# Editing a minibinder against a FecR domain protein

The target was a FecR domain-containing protein from Sphingosinicellaceae, possibly a single domain of it.

Target sequence: MASGPGLAGIATVKRVTGSAAIERNKKPLPVVAGTKLETGDLLSTGKDGRISVTFIDDSRFSVGPGSRIRLTRFDFDDATHKGTSNTQVEKGALAVVSGQIAHENPKGMTVQTPTSVLGVRGTRFVVTVK

Starting minibinder: MSITIKPFKKDGKPYVRIYIDDEIIAIIQYEEFADAEVYIEFDGKKYRILIYLDENGELKAKLEEID

Computed backbone of the complex, before any changes:
């Protein structure tokens, strides 16, 4: 049981600058390098804030200023590199460097905005929502 | 009500902007070693965008609706 609800981190915060917040079950978490993230966590940034995150499949997120991002789903099998992930961008900007999930299945990693669902294969991309 | 794709360069690197109804929803950085493929669900329809370099080295995008 490599991961279960509330017990294993799916990602680690690598860097935080400016104003930022992380919430789990509507409770704040430490917003510092080393903080472990879980499915369902909400990341938000102010106008000067940024959060960098590395996932266990080696994908990397960079949360830009003025953002509100929820890690709605993340399942990854380290042995097969198969998995799924979904991230909701409510507003702001999210930059992504794809990891093993997207490498194995281009539709396995998706980003959801209020109007669309995006799946991007094998590249770096930024999603923006006003 | 439409998807528009506009290539551009910044600092010598190639990018593609993707719009829905004249609002930017994504910016994709093209990497020379792999074509990019973008899947979009919007308004109950599914689309595929292939981003590639043509024979003249110019960044292009091909949009198709998929079922």
């Amino acid at each position: 049981m490599a991961s279960g609800p509330g017990l294993a981190g799916i990602a680690t915060v690598k860097r935080v600058t400016g104003s930022a917040a992380i919430e789990r079950n509507k409770k704040p978490l430490p917003v510092v390098a080393g903080t472990k993230l879980e499915t369902g966590d909400l990341l938000s940034t102010g106008k000067d804030g940024r959060i960098s995150v590395t996932f266990i499949d080696d994908s990397r997120f960079s949360v830009g200023p003025g953002s509100r991002i929820r890690l709605t789903r993340f399942d990854f099998d380290d042995a097969t590199h198969k998995g799924t992930s979904n991230t909701q961008v409510e507003k702001g900007a999210l930059a992504v460097v794809s990891g093993q999930i997207a490498h194995e299945n281009p539709k396995g990693m998706t980003v959801q905005t209020p109007t669309s669902v995006l799946g991007v294969r094998g590249t770096r991309f930024v999603v923006t929502v006003k | 009500m439409s998807i528009t794709i506009k290539p551009f360069k910044k600092d010598g690197k190639p990018y593609v902007r993707i719009y829905i109804d004249d609002e930017i929803i994504a910016i994709i950085q093209y990497e020379e070693f792999a074509d990019a493929e973008v899947y979009i669900e919007f308004d109950g329809k599914k689309y595929r965008i292939l981003i590639y370099l043509d024979e003249n080295g110019e960044l292009k995008a091909k949009l198709e609706e998929i079922d």

All structures and changes in binding described here came from computer predictions, not from laboratory measurements.

## The binder's loop and neighbouring strands

The first variant, E31D/A34S, ranked higher than the starting design. Both edits sat in the loop between the binder's strands 3 and 4. E31 had formed a salt bridge with target R124, whereas the shorter D31 only grazed target T123. A34 had brushed target G122, and S34 made no lasting contact. These contacts did not explain the gain, and neither edit could be credited alone. Both were carried forward as the parent sequence.

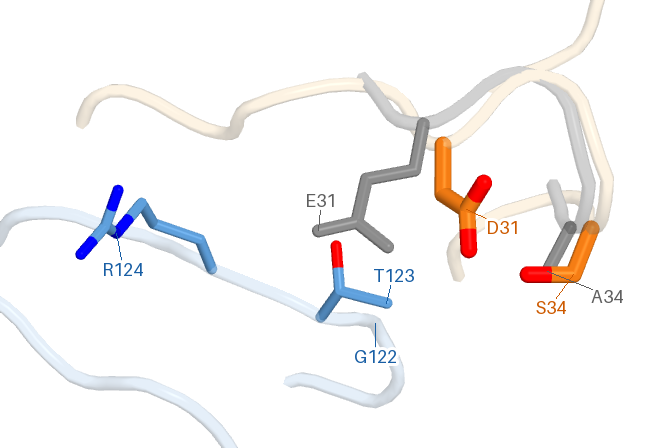
E31D/A34S near target G122, T123 and R124, with old side chains in gray, new ones in orange and target residues in blue. These views use one predicted model apiece and draw its polar contacts as dashes; the text counts only contacts that most of the models share.

I25Y/V38R brought a large predicted loss. In the parent, I25 on strand 3 shared a backbone hydrogen bond with target T128, and V38 on strand 4 rested against target V120. The variant could not be placed reliably on the target. A bulky ring or a charge beside a hydrophobic residue could each have disrupted the fit.

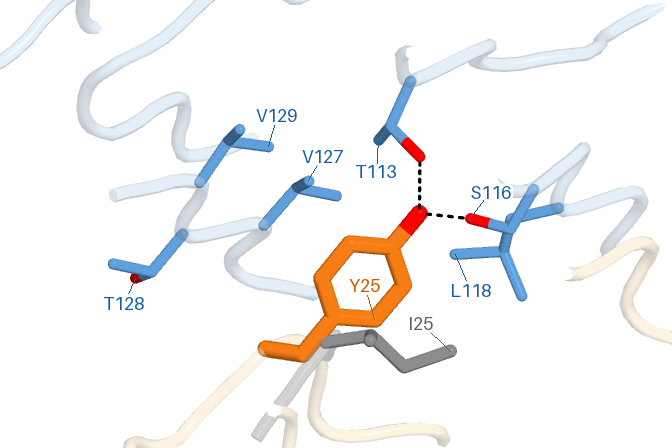
I25Y with target L118, V127, T128 and V129.

With Y39G, predicted affinity fell. Glycine kept this strand 4 position's backbone hydrogen bond to target G119, but gave up the tyrosine's packing against target K107. The ring probably added useful contact, and flexible glycine also tends to destabilize strands.

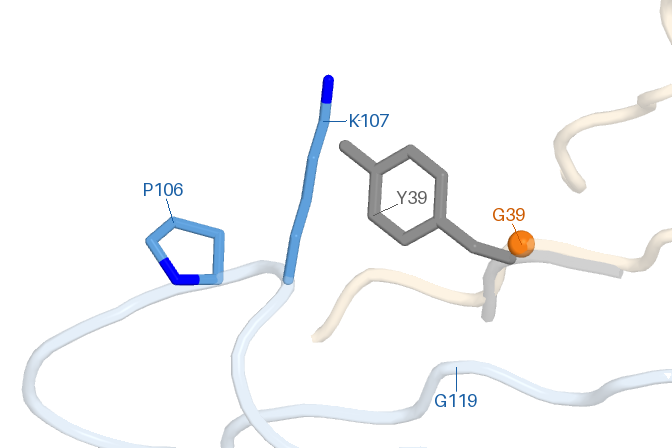
Y39G with target P106, K107 and G119.

## The rim of the interface

I20V was expected to be a weaker binder. I20, on strand 2, had only just reached target S116, and the variant's placement was uncertain. So faint a contact hardly explained the loss, and the missing methyl group may have mattered more to the binder's own packing.

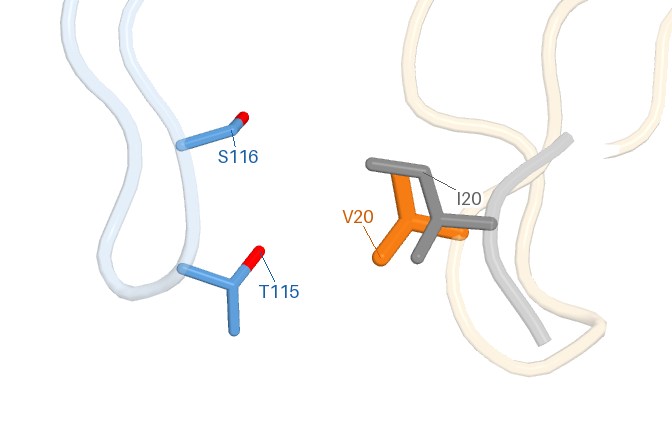
I20V near target T115 and S116.

D21S left predicted affinity essentially unchanged. Neither aspartate nor serine at this loop position made a persistent contact with the target, so the charge seemed dispensable. The parent sequence stayed as it was.

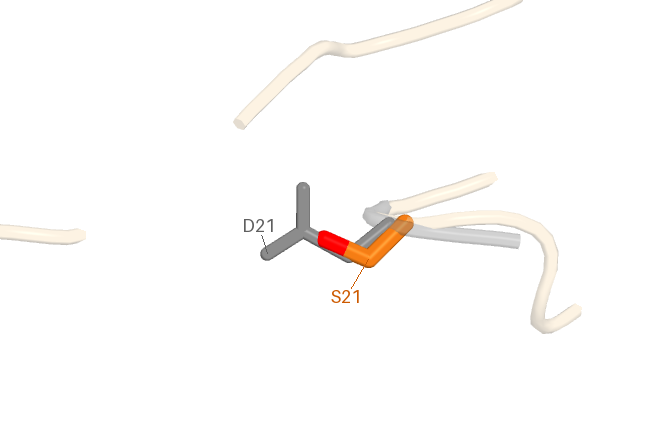
D21S, with no target residue close enough to be drawn.

For D31Y/E37K, predicted affinity decreased sharply. D31 had lain lightly against target T123, while E37 on strand 4 engaged target R121 through a backbone hydrogen bond, packing and a salt bridge. No dependable bound structure emerged. Lysine would put a positive charge beside that arginine, a plausible cause, although the large tyrosine in the loop could also have contributed.

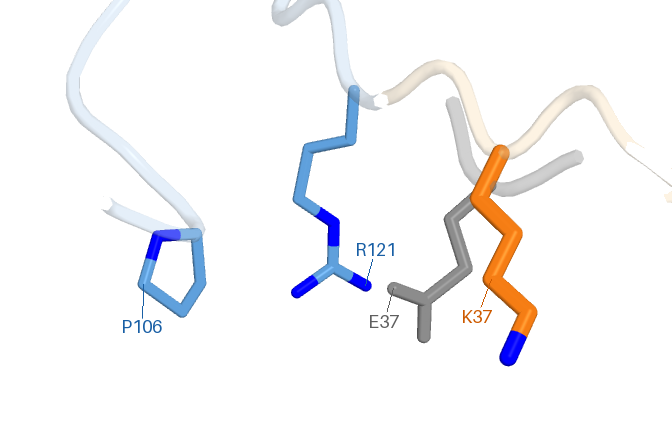
E37K with target P106 and R121.

S2G/F42H ranked level with the parent sequence. Position 2 stayed clear of the target with either residue. On strand 4, F42 had packed against target T115, and H42 instead formed hydrogen bonds with the T115 backbone and with target S116. Elsewhere, binder I25 gained packing with target L118, while binder E23 lost its packing with target K130. The exchanges apparently balanced out, and the edits were not kept.

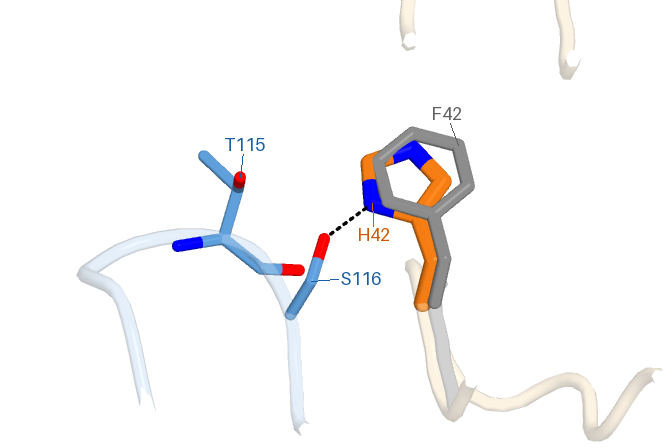
F42H with target T115 and S116.

## Along strand 4

Predicted affinity dropped with I40V. The isoleucine had leaned on target L118, and with valine the binder had no well-defined position on the target. Both residues suit a strand, so the likely difference was reach, with valine too short to fill the space beside the leucine.

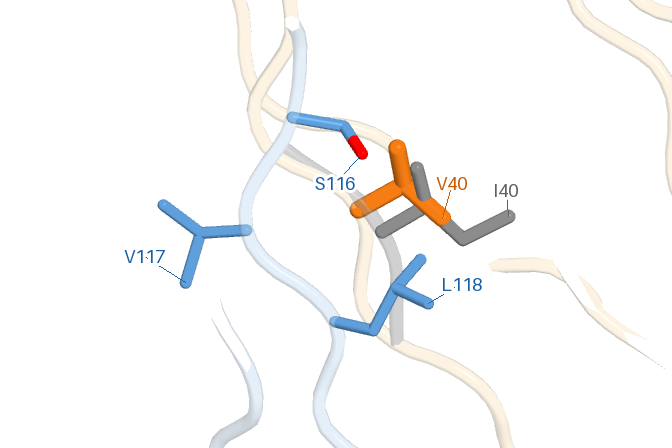
I40V with target S116, V117 and L118.

A26L/E37D was expected to be a much weaker binder. A26, on strand 3, had made glancing contacts with target L118, V126 and V127, and E37 had held its salt bridge to target R121. The variant gave no trustworthy complex. Leucine added bulk and aspartate shortened the reach of a charge, but this pair alone could not show which mattered.

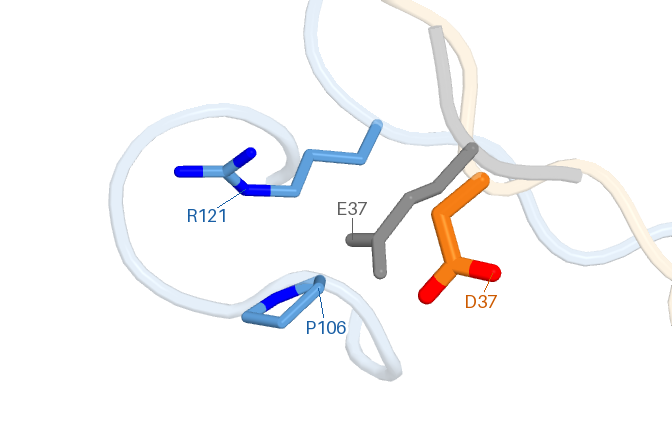
E37D with target P106 and R121.

E41R made no appreciable difference to predicted affinity. Arginine preserved the backbone hydrogen bond to target V117 and added some packing against it. That a charge reversal was tolerated suggested that this position contributed mainly through its backbone. The parent kept E41.

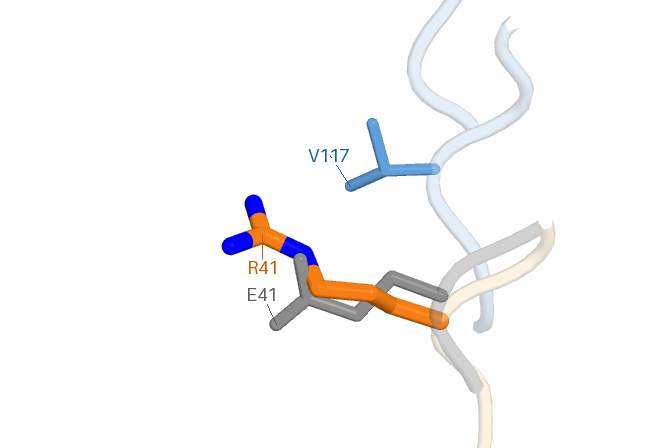
E41R with target V117.

A predicted loss followed I20L/Y39F. In the parent, I20 skimmed target S116, and Y39 packed against target K107 while pairing with the G119 backbone. The variant's contacts were too uncertain to read. Either the differently branched leucine or the loss of tyrosine's hydroxyl could have been responsible.

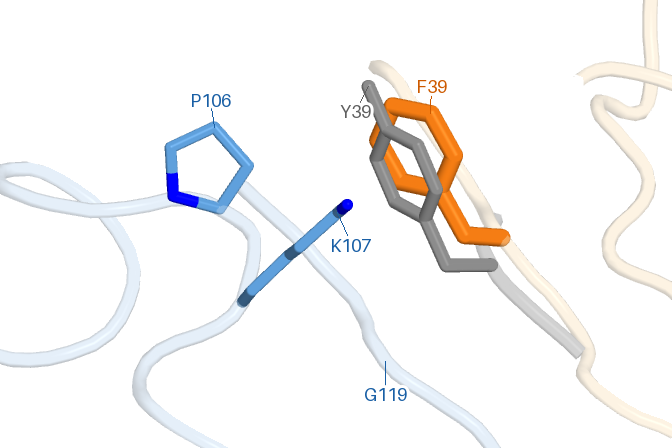
Y39F with target P106, K107 and G119.

## The middle of strand 3 and its surroundings

A26K/V38I ranked far lower than the parent sequence. A26 had lightly touched target L118, V126 and V127, and V38 had sat against target V120. No convincing docking was found. Lysine would bring a charge into hydrophobic surroundings, where shedding water is costly, though crowding by isoleucine could not be excluded.

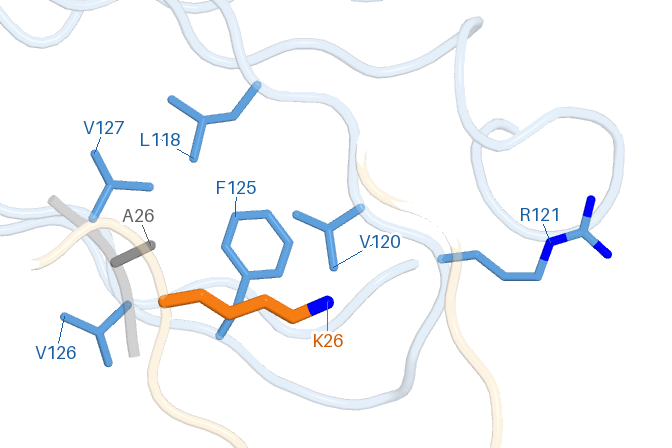
A26K, with the variant laid onto the earlier design's pose, near target L118, V120, F125 and V127.

With A26L alone, predicted affinity rose. Where alanine had scarcely met the target, leucine packed against V120 and F125, probably filling a hydrophobic space. Nearby contacts shifted too. Binder D22 and E23 gained hydrogen bonds to target K130 through the backbone, while E23 lost its salt bridge and packing there. Binder I24 traded a hydrogen bond to target T128 for packing with T113.

A26L joined the parent sequence. Its gain also pointed to E37D as the likely problem in the earlier pair, suggesting that position 37 needed glutamate's length as well as its charge.

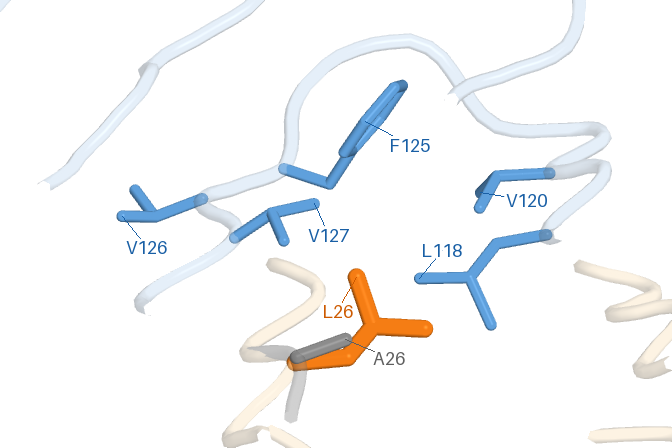
A26L with target L118, V120, F125, V126 and V127.

I20A produced a steep predicted loss. I20 now made only a marginal contact with target L118, yet the alanine variant had no reliable bound arrangement. Valine, leucine (in a pair) and alanine had all fared worse here, consistent with isoleucine's particular shape supporting the binder's fold.

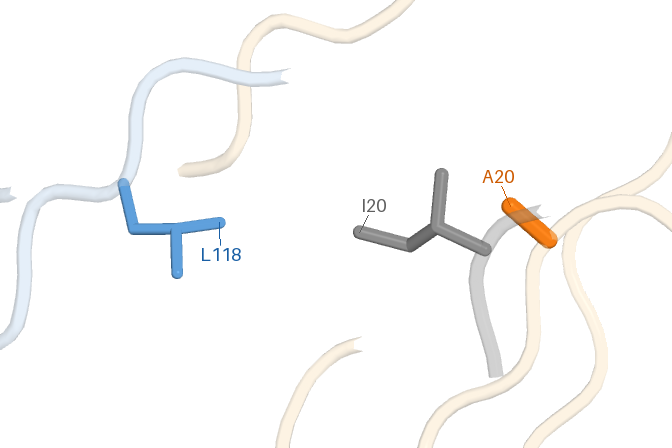
I20A near target L118.

Predicted affinity fell a long way with L26A/S34I. Alanine packed against target V127 in place of leucine's contacts with V120 and F125, and the new contacts of binder D22, E23 and I24 disappeared. Binder I28 and V38 picked up packing with F125 and V120, respectively. Neither residue at position 34 held on to the target. Undoing A26L presumably explained part of the loss, and a hydrophobic isoleucine in the loop may have added to it.

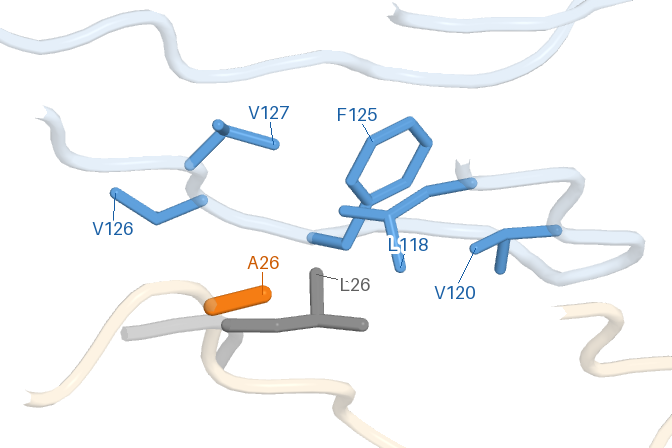
L26A with target L118, V120, F125, V126 and V127.

## Strand 3 and the flanking loop

D31Q ranked far lower. D31 had by now come to pack against target T123, and with glutamine the binding geometry was unresolved. Glutamine is both longer and uncharged. Since the equally long glutamate had supported an interface in the starting design, losing the negative charge near target R124 was a plausible cause.

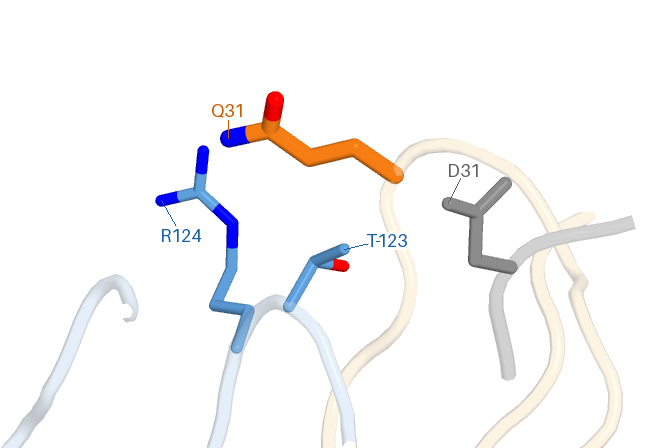
D31Q, with the variant laid onto the earlier design's pose, near target T123 and R124.

I25L/I28N was expected to be a weaker binder. Position 25 exchanged its backbone hydrogen bond to target T128 for packing against L118 and F125. Position 28 gave up packing with target V120 and formed a backbone hydrogen bond with R124. Binder E23 moved from target K130 to T113 and T115, and D22 and I24 lost contacts. Strand 3 seemed to have slipped into a less favorable alignment, though neither edit was tested alone.

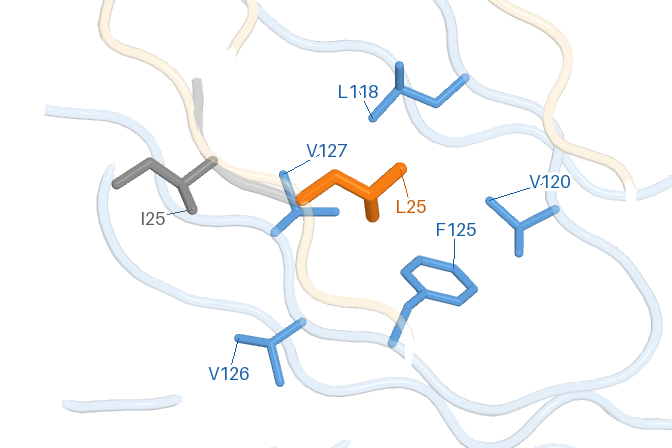
I25L, with the old binder laid onto the new pose, near target L118, V120, F125 and V127.

Predicted affinity also decreased with L26E/E41K. E26 made a backbone hydrogen bond to target V126 but lost leucine's packing with V120 and F125, and binder E23 again shifted from target K130 to T113 and T115. K41 retained the backbone bond to target V117. Because arginine had been tolerated at 41, the charge at the hydrophobic position 26 was the likelier cause.

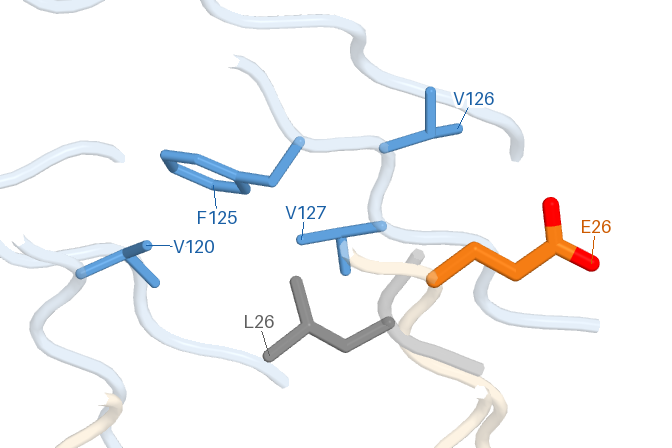
L26E with target V120, F125, V126 and V127.

Q29E/A36N gave a predicted gain. E29 kept glutamine's backbone hydrogen bond and packing with target R124 and added a salt bridge. On strand 4, A36 had only brushed target R121, whereas N36 paired with its backbone. In the loop, D31 gained a hydrogen bond to target T123, S34 gained one to the R121 backbone, and D35 swapped a backbone hydrogen bond to R121 for packing against it. The pair appeared to settle the loop against this arginine-bearing stretch, although the credit could not be divided. Both edits were kept.

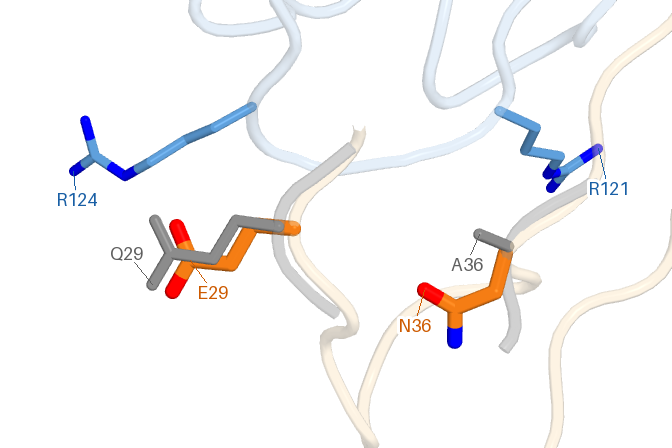
Q29E/A36N with target R121 and R124.

## What this target wants from a binder

The best design carried A26L/Q29E/E31D/A34S/A36N. It ranked far higher than the start, and its interface was predicted with confidence.

Final sequence: MSITIKPFKKDGKPYVRIYIDDEIILIIEYDEFSDNEVYIEFDGKKYRILIYLDENGELKAKLEEID

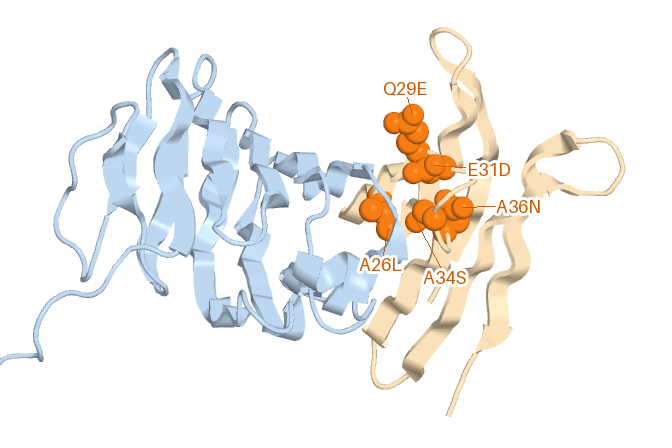
The whole final complex, with the target in pale blue, the binder in pale orange and side chains that differ from the start as orange spheres.

The predictions favored two binder strands paired with the target's backbone. Binder E23, I25, I27 and E29 bonded to target K130, T128, V126 and R124, while N36, E37, Y39 and E41 bonded to R121, G119 and V117.

Around target L118, V120 and F125, they favored well-fitted aliphatic side chains: leucine at binder position 26 and isoleucine at 40, with I25, I28 and V38 retained. Tyrosine was preferred at 39, against target P106 and K107, and isoleucine at 20 despite its slight contact. Near target R121 and R124, the favored pattern was acidic and polar, with E29 and D35 forming salt bridges alongside D31, S34, N36 and E37.

Binder positions 2, 21, 41 and 42 tolerated the edits tried. The predictions argued against shrinking positions 20, 26, 39 or 40 and against removing the charge at 31. On the less direct evidence of paired edits, they also disfavored charges at 26 or 38 and a shorter or positive side chain at 37.